The target is subunit IIA of a PTS system transporter from Lactobacillaceae: MNNVANFVDVVTAFDIDADSKEEAIKAVITKLDAAGKLLDKEKFQADVFAREAELPTYIGFGFGLPHSQSDYVKDATIGIGKLTHPVEWNDGKKADFIFLIAVPYGGKENTHLKILANLSRLLMHDDFRDKLRSTSETEVRDLLMASQNPHRSE

The starting binder is a 64-residue minibinder: QRRRRRRLEAAFRRFRRRAKRNPEDRRELFEQFLDELAEFSEDDEDERLVDIAIFAALRIIAEQ

Structure prediction before any mutation:
Amino acid sequence: MNNVANFVDVVTAFDIDADSKEEAIKAVITKLDAAGKLLDKEKFQADVFAREAELPTYIGFGFGLPHSQSDYVKDATIGIGKLTHPVEWNDGKKADFIFLIAVPYGGKENTHLKILANLSRLLMHDDFRDKLRSTSETEVRDLLMASQNPHRSE
Amino acid sequence: QRRRRRRLEAAFRRFRRRAKRNPEDRRELFEQFLDELAEFSEDDEDERLVDIAIFAALRIIAEQ
């Protein structure tokens, strides 16, 4: 009966000074945990690394999308990470911008596939990527939250 | 589950072929592919296969 919003919450982690993909992922996960989004930081981290090892999540344009649907996520959330310099993400390809997607099991309204598909649609557009890279940390949450509303996006 | 997997693989091959032939339409083709993938999101095994298919498709598009 209840209508369900297509939003997930957004947590930001800018100015990450990491020397590797693993350090970058850990930094974003630490922010998710500090925001109360995880039930067990270390176990969720292991789930993310297990998925990353299956097929690295570099999608082009300097973006990585590490993610997991996990028993150790409390609330579905996107962590937006921005690194101070690019790091290796896949086979010579480097990323400096991260969308870390944390999804609990059993959440029909915000399954990880729906979130991945919606982010993928947005990130295919040059103007959206340029806007993300020019938007401050205090404003980028609002940008992504607004973009998740399908009846207002083009 | 082999039937759903084969349908997913066929959808991906169609997407790959069309995106390579029509690079100017790749955003629209990716949208159509995502719509097709929604039909395969009914259990955890389907979700894993669809997850991988999304990233395989994104890499094809980014390499063009």

The site has two sides. Binder helix 2 lies against a helical stretch of the target that presents A117, S120, R121 and M124. Helix 3 also touches this stretch and reaches across to the target's L55–I59 loop and a polar cluster of R51, E54 and H67. Every structure and outcome here is computed, not measured. Each design is made from the current lead, initially the starting binder, and its edits carry forward only if it does better.

The first design is F30→Q, replacing a helix 2 ring that rests on target S120 and M124. Its predicted binding is weaker than the current lead's. Glutamine keeps only M124, and binder R27 loses its packing there too, suggesting that a polar side chain covers this patch less well.

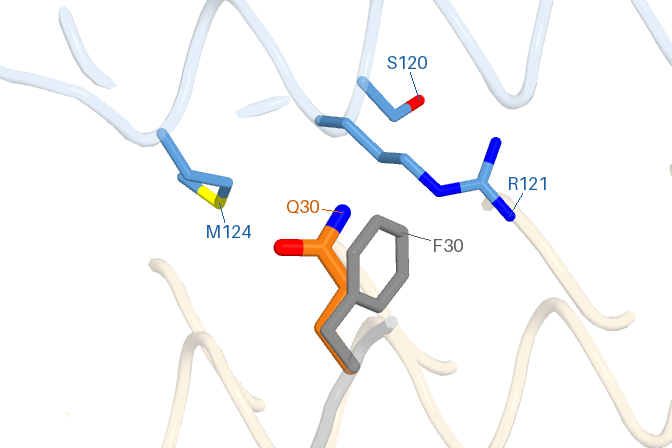
F30→Q beside target S120, R121 and M124, with the old side chain gray, the new one orange and target residues blue. Throughout, dashed lines are the polar contacts of just the one model drawn; the description keeps to bonds found in a majority of the models.

In S41→A/I61→V, the helix 2 serine grazes target L113 and the helix 3 isoleucine touches target M124. Predicted binding shows essentially no change. The alanine backbone hydrogen-bonds to target N110 and valine still reaches M124, so the trimmed atoms appear dispensable.

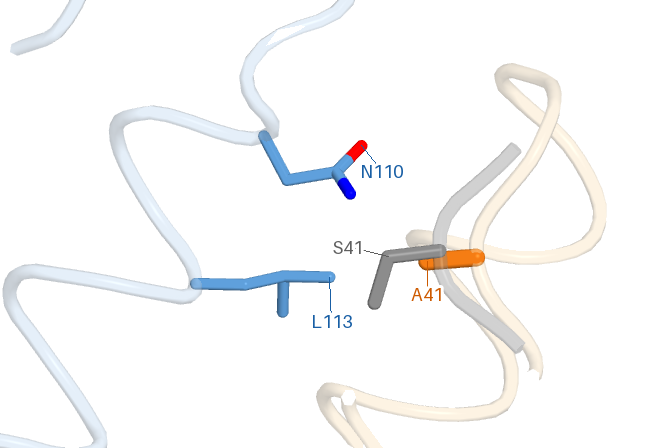
S41→A beside target N110 and L113.

R27→M/E31→K/S41→A/L58→M repeats the serine edit and alters residues that hydrogen-bond to target M124's backbone (R27), pair with target R121 (E31) and rest on target I59 and S120 (L58). Carrying these edits, the binder is expected to bind like the current lead. Lysine forfeits the salt bridge, while both methionines touch M124. Gains and losses may cancel.

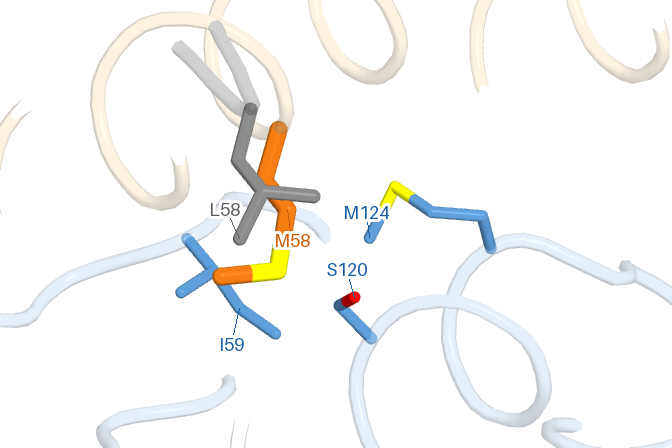
L58→M with target I59, S120 and M124.

F30→I/E31→D/D35→N/F55→P changes three helix 2 residues near target R121 and M124, plus a helix 3 ring lying against target T57, I59, L65, H67 and L116. In sum, the change is computed to be neutral. Aspartate and asparagine both bond to R121, but isoleucine only brushes M124 and proline retains only L116. Since proline also tends to disrupt helices, the contacts do not readily explain this tolerance.

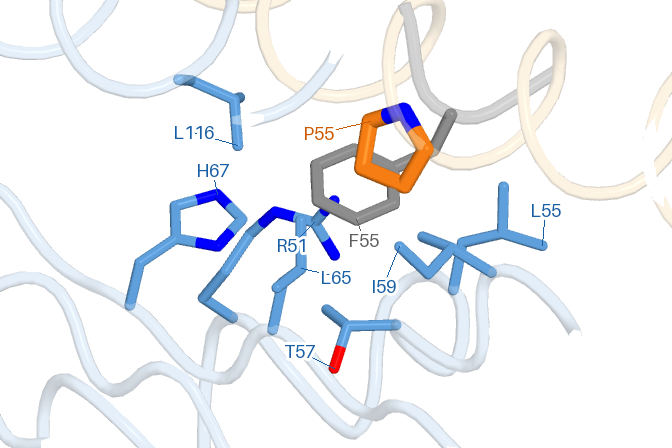
F55→P among target T57, I59, L65, H67 and L116.

R27→E/L58→R reverses a charge beside target M124 and puts one where leucine meets target I59 and S120. With these edits, the predicted verdict is no real change. Both new residues keep those partners. Arginine adds a hydrogen bond to the I59 backbone, perhaps offset by binder I61 losing touch with M124.

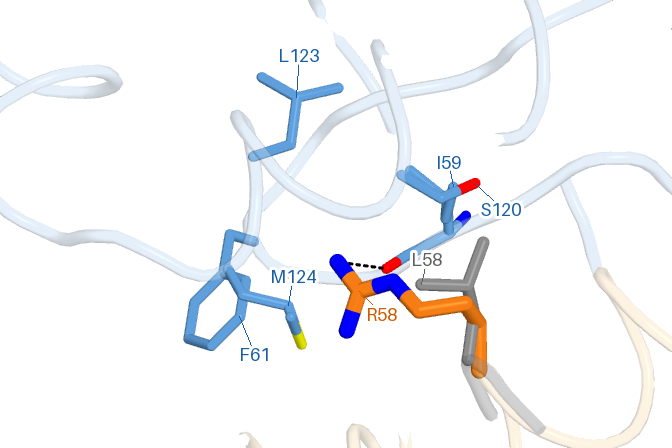
L58→R near target I59, S120 and M124.

D51→R replaces a helix 3 aspartate that forms a salt bridge with target R51 and hydrogen bonds with target H67 and H112. Modelled binding holds steady. The arginine sits near the like charge of target R51 but pairs with target E54, while binder E47 takes over the bonds to target R51 and H112. This rearrangement probably absorbs the reversal.

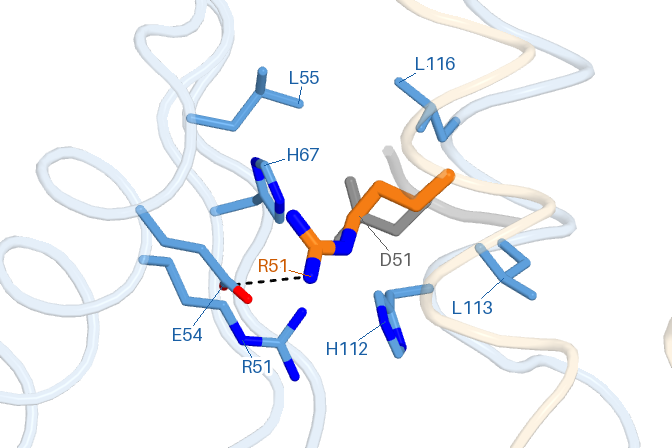
D51→R amid target R51, E54, H67 and H112.

F30→A/L34→R edits the helix 2 pair covering target A117, S120, R121 and M124. This design's predicted binding is far weaker than the current lead's. The binder can no longer be placed reliably on the target, so its contacts are unknown. Removing a ring while adding positive charge near R121 plausibly undermines this face, though neither edit can be blamed alone.

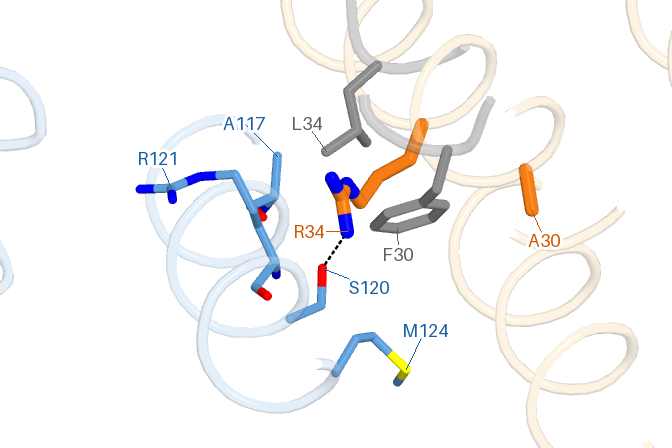
F30→A/L34→R with target A117, S120, R121 and M124.

I52→H changes a helix 3 residue lying against target R51, E54 and L55. Predicted binding shows an increase, making this the current lead. Histidine keeps the L55 contact and hydrogen-bonds to E54, likely suiting this charged edge better than a pure hydrocarbon.

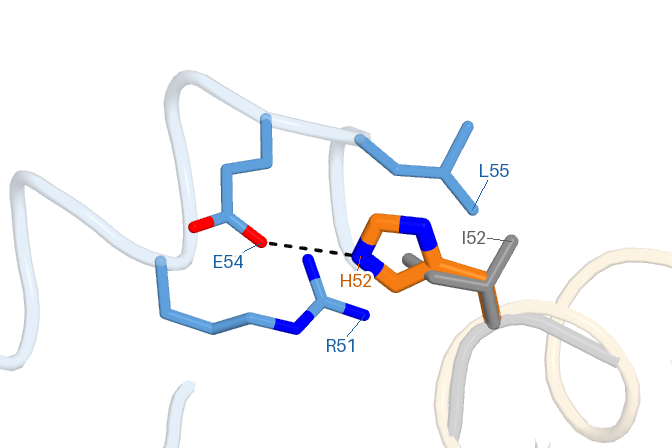
I52→H beside target R51, E54 and L55.

L34→Q/F55→K replaces the leucine on target A117 and R121 and the ring beside the target loop. Carrying both, the binder is expected to bind worse than the current lead. Glutamine keeps only A117, lysine approaches the positive target R51, and binder D51 and H52 lose their hydrogen bonds to target H67 and E54. Lost packing, repulsion or both may be responsible.

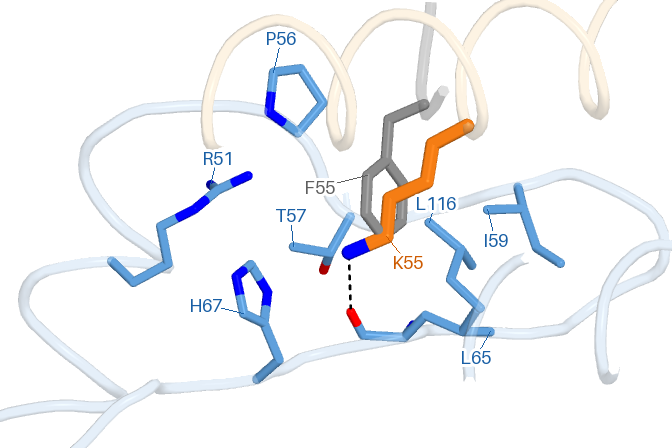
F55→K near target R51, I59, L65 and L116.

A38→M/F55→I edits that same ring and a helix 2 alanine with no stable target contact. The computed result is an improvement, and both edits join the current lead. Methionine reaches target L113 and K114, while isoleucine rests on target L55 and I59. Binder R59 and A62 also gain loop contacts. The longer residue may fill empty space while the smaller lets helix 3 settle closer.

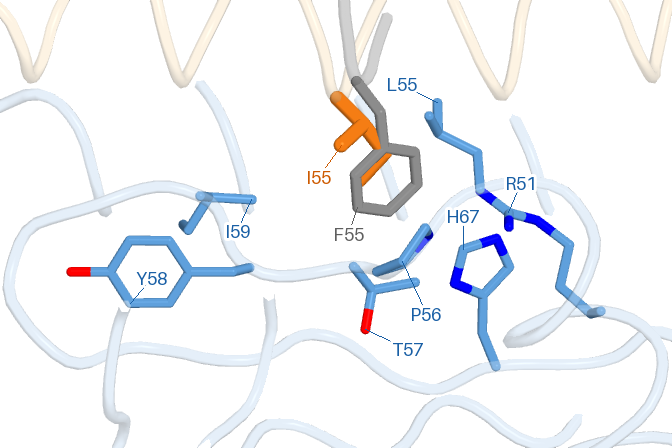
F55→I with target L55, T57, I59 and H67.

E31→L replaces a glutamate that now touches target M124 as well as pairing with target R121. If it is introduced, predicted binding stays about the same. Leucine touches both without a salt bridge, suggesting that packing can substitute for charge here.

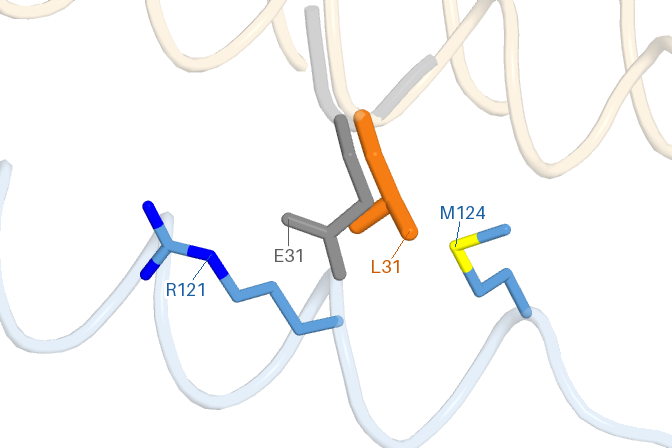
E31→L beside target R121 and M124.

L29→F/E47→W changes a helix 2 leucine with no lasting target contact and a helix 3 glutamate on target L113. Modelled binding drops. Phenylalanine finds no partner either, and tryptophan lies against target H112 instead of L113. The bulky indole may fit poorly, although an effect of F29 within the binder cannot be excluded.

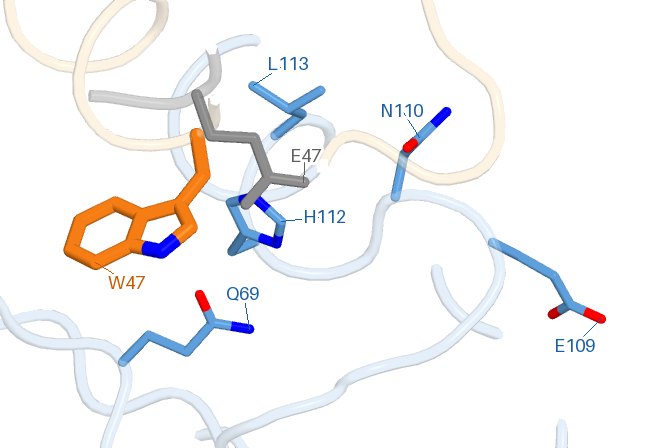
E47→W near target N110, H112 and L113.

A56→K/L58→A, on helix 3, lengthens an alanine lacking a consistent partner and shortens the leucine on target I59 and S120. This design's predicted binding is stronger, so it becomes the current lead. Lysine lies against target L55, alanine keeps I59, and binder F30, I55 and I61 gain contacts with target R121, L116 and M124, respectively. The helices may seat more snugly, even though binder D35 loses a salt bridge to R121.

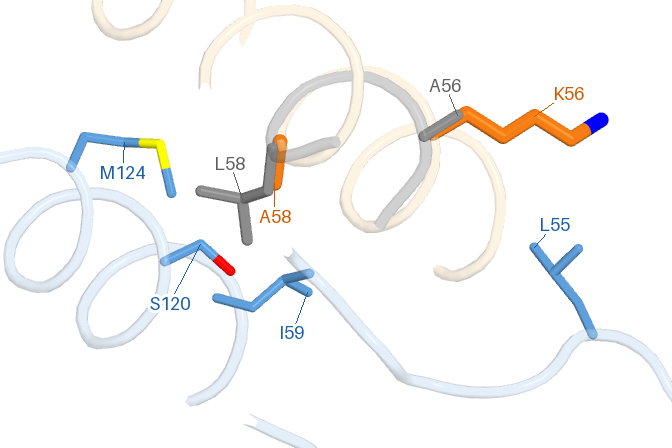
A56→K/L58→A with target L55, I59 and S120.

I54→N/I55→V edits helix 3 neighbors, the first on target L116 and A117, the second on target L55, T57, I59 and L116. Predicted binding changes little. Asparagine hydrogen-bonds to target S120 and the A117 backbone, possibly compensating for valine, which retains only L55.

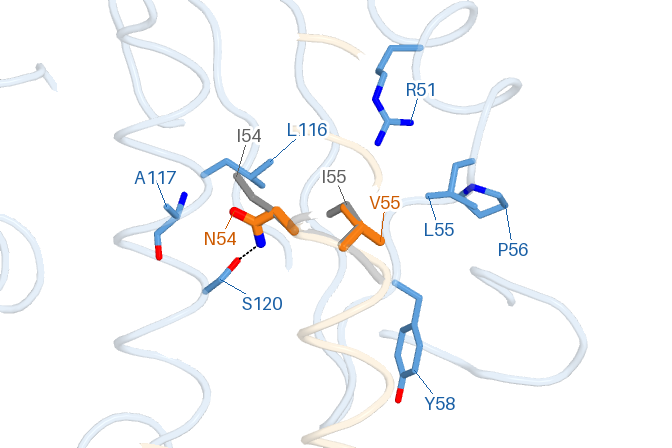
I54→N/I55→V among target L55, L116, A117 and S120.

In R26→K/R27→L/E47→Q/R59→N, R26 has no regular partner, R27 touches target M124 and H125, E47 touches target L113, and R59 rests on target I59 while bonding to the backbone of target P56 and Y58. Carrying all four edits, the binder is expected to bind better and becomes the current lead. The partners stay the same except that the P56 bond disappears, so these contacts do not explain the gain. Shorter side chains at 27 and 59 might lose less freedom on binding.

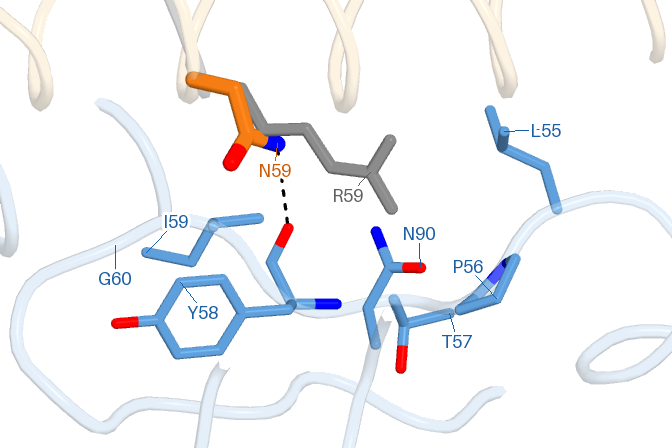
R59→N beside target P56, Y58 and I59.

S41→A/V50→I changes a serine now hydrogen-bonded to target N110 and a helix 3 valine on target L113. Modelled binding holds level. Isoleucine keeps L113, while the alanine backbone and binder Q47 bond to N110, apparently making the hydroxyl unnecessary.

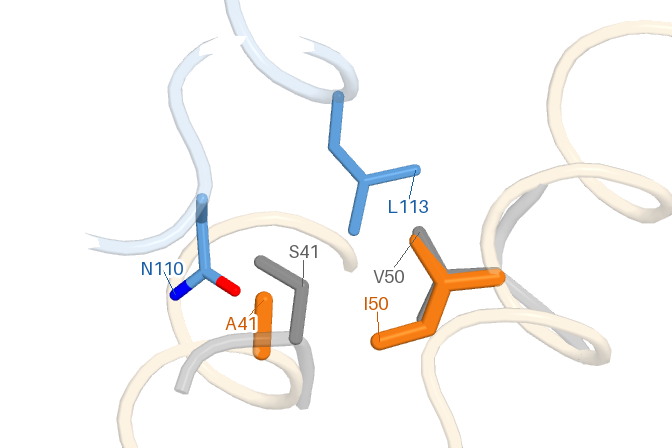
S41→A/V50→I with target N110 and L113.

The best design overall carries R26→K/R27→L/A38→M/E47→Q/I52→H/F55→I/A56→K/L58→A/R59→N. Its interface is confidently modelled, and it is predicted to bind far better than the start: QRRRRRRLEAAFRRFRRRAKRNPEDKLELFEQFLDELMEFSEDDEDQRLVDHAIIKAANIIAEQ

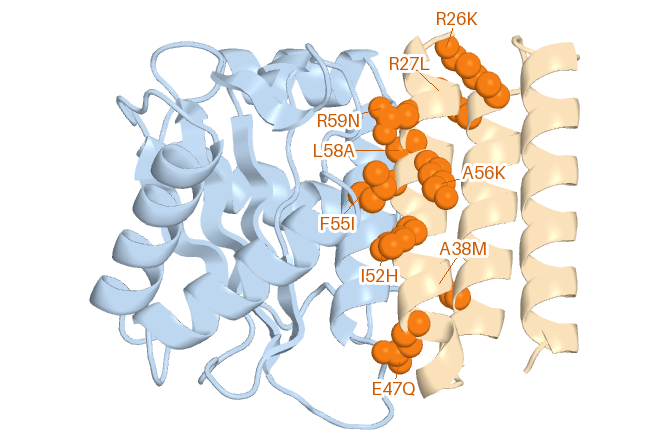
The whole final complex, with the target pale blue, the binder pale orange and side chains that differ from the start as orange spheres.

Against this target, the predictions favor a hydrophobic helix 2 face, with binder L27, F30, L34 and M38 covering the target from L113 to H125. On helix 3 they favor a hydrogen-bonding histidine at 52 facing target E54, the only gain traced to a single edit, while binder R48 and D51 pair with target E54 and R51. Along the target loop they favor a medium hydrophobic residue at binder position 55, a long side chain at 56, a small one at 58 and a hydrogen-bond donor at 59, though each is supported only in combination with other edits.

Binder positions 31, 41 and 51 appear tolerant, and extra hydrogen bonds alone do not guarantee a predicted gain. The predictions argue against glutamine at 30 and, less cleanly because the edits come in pairs, against lysine at 55 near target R51, tryptophan at 47 and polar residues at 34. Above all, they disfavor giving up the hydrophobic side chains at 30 and 34 together.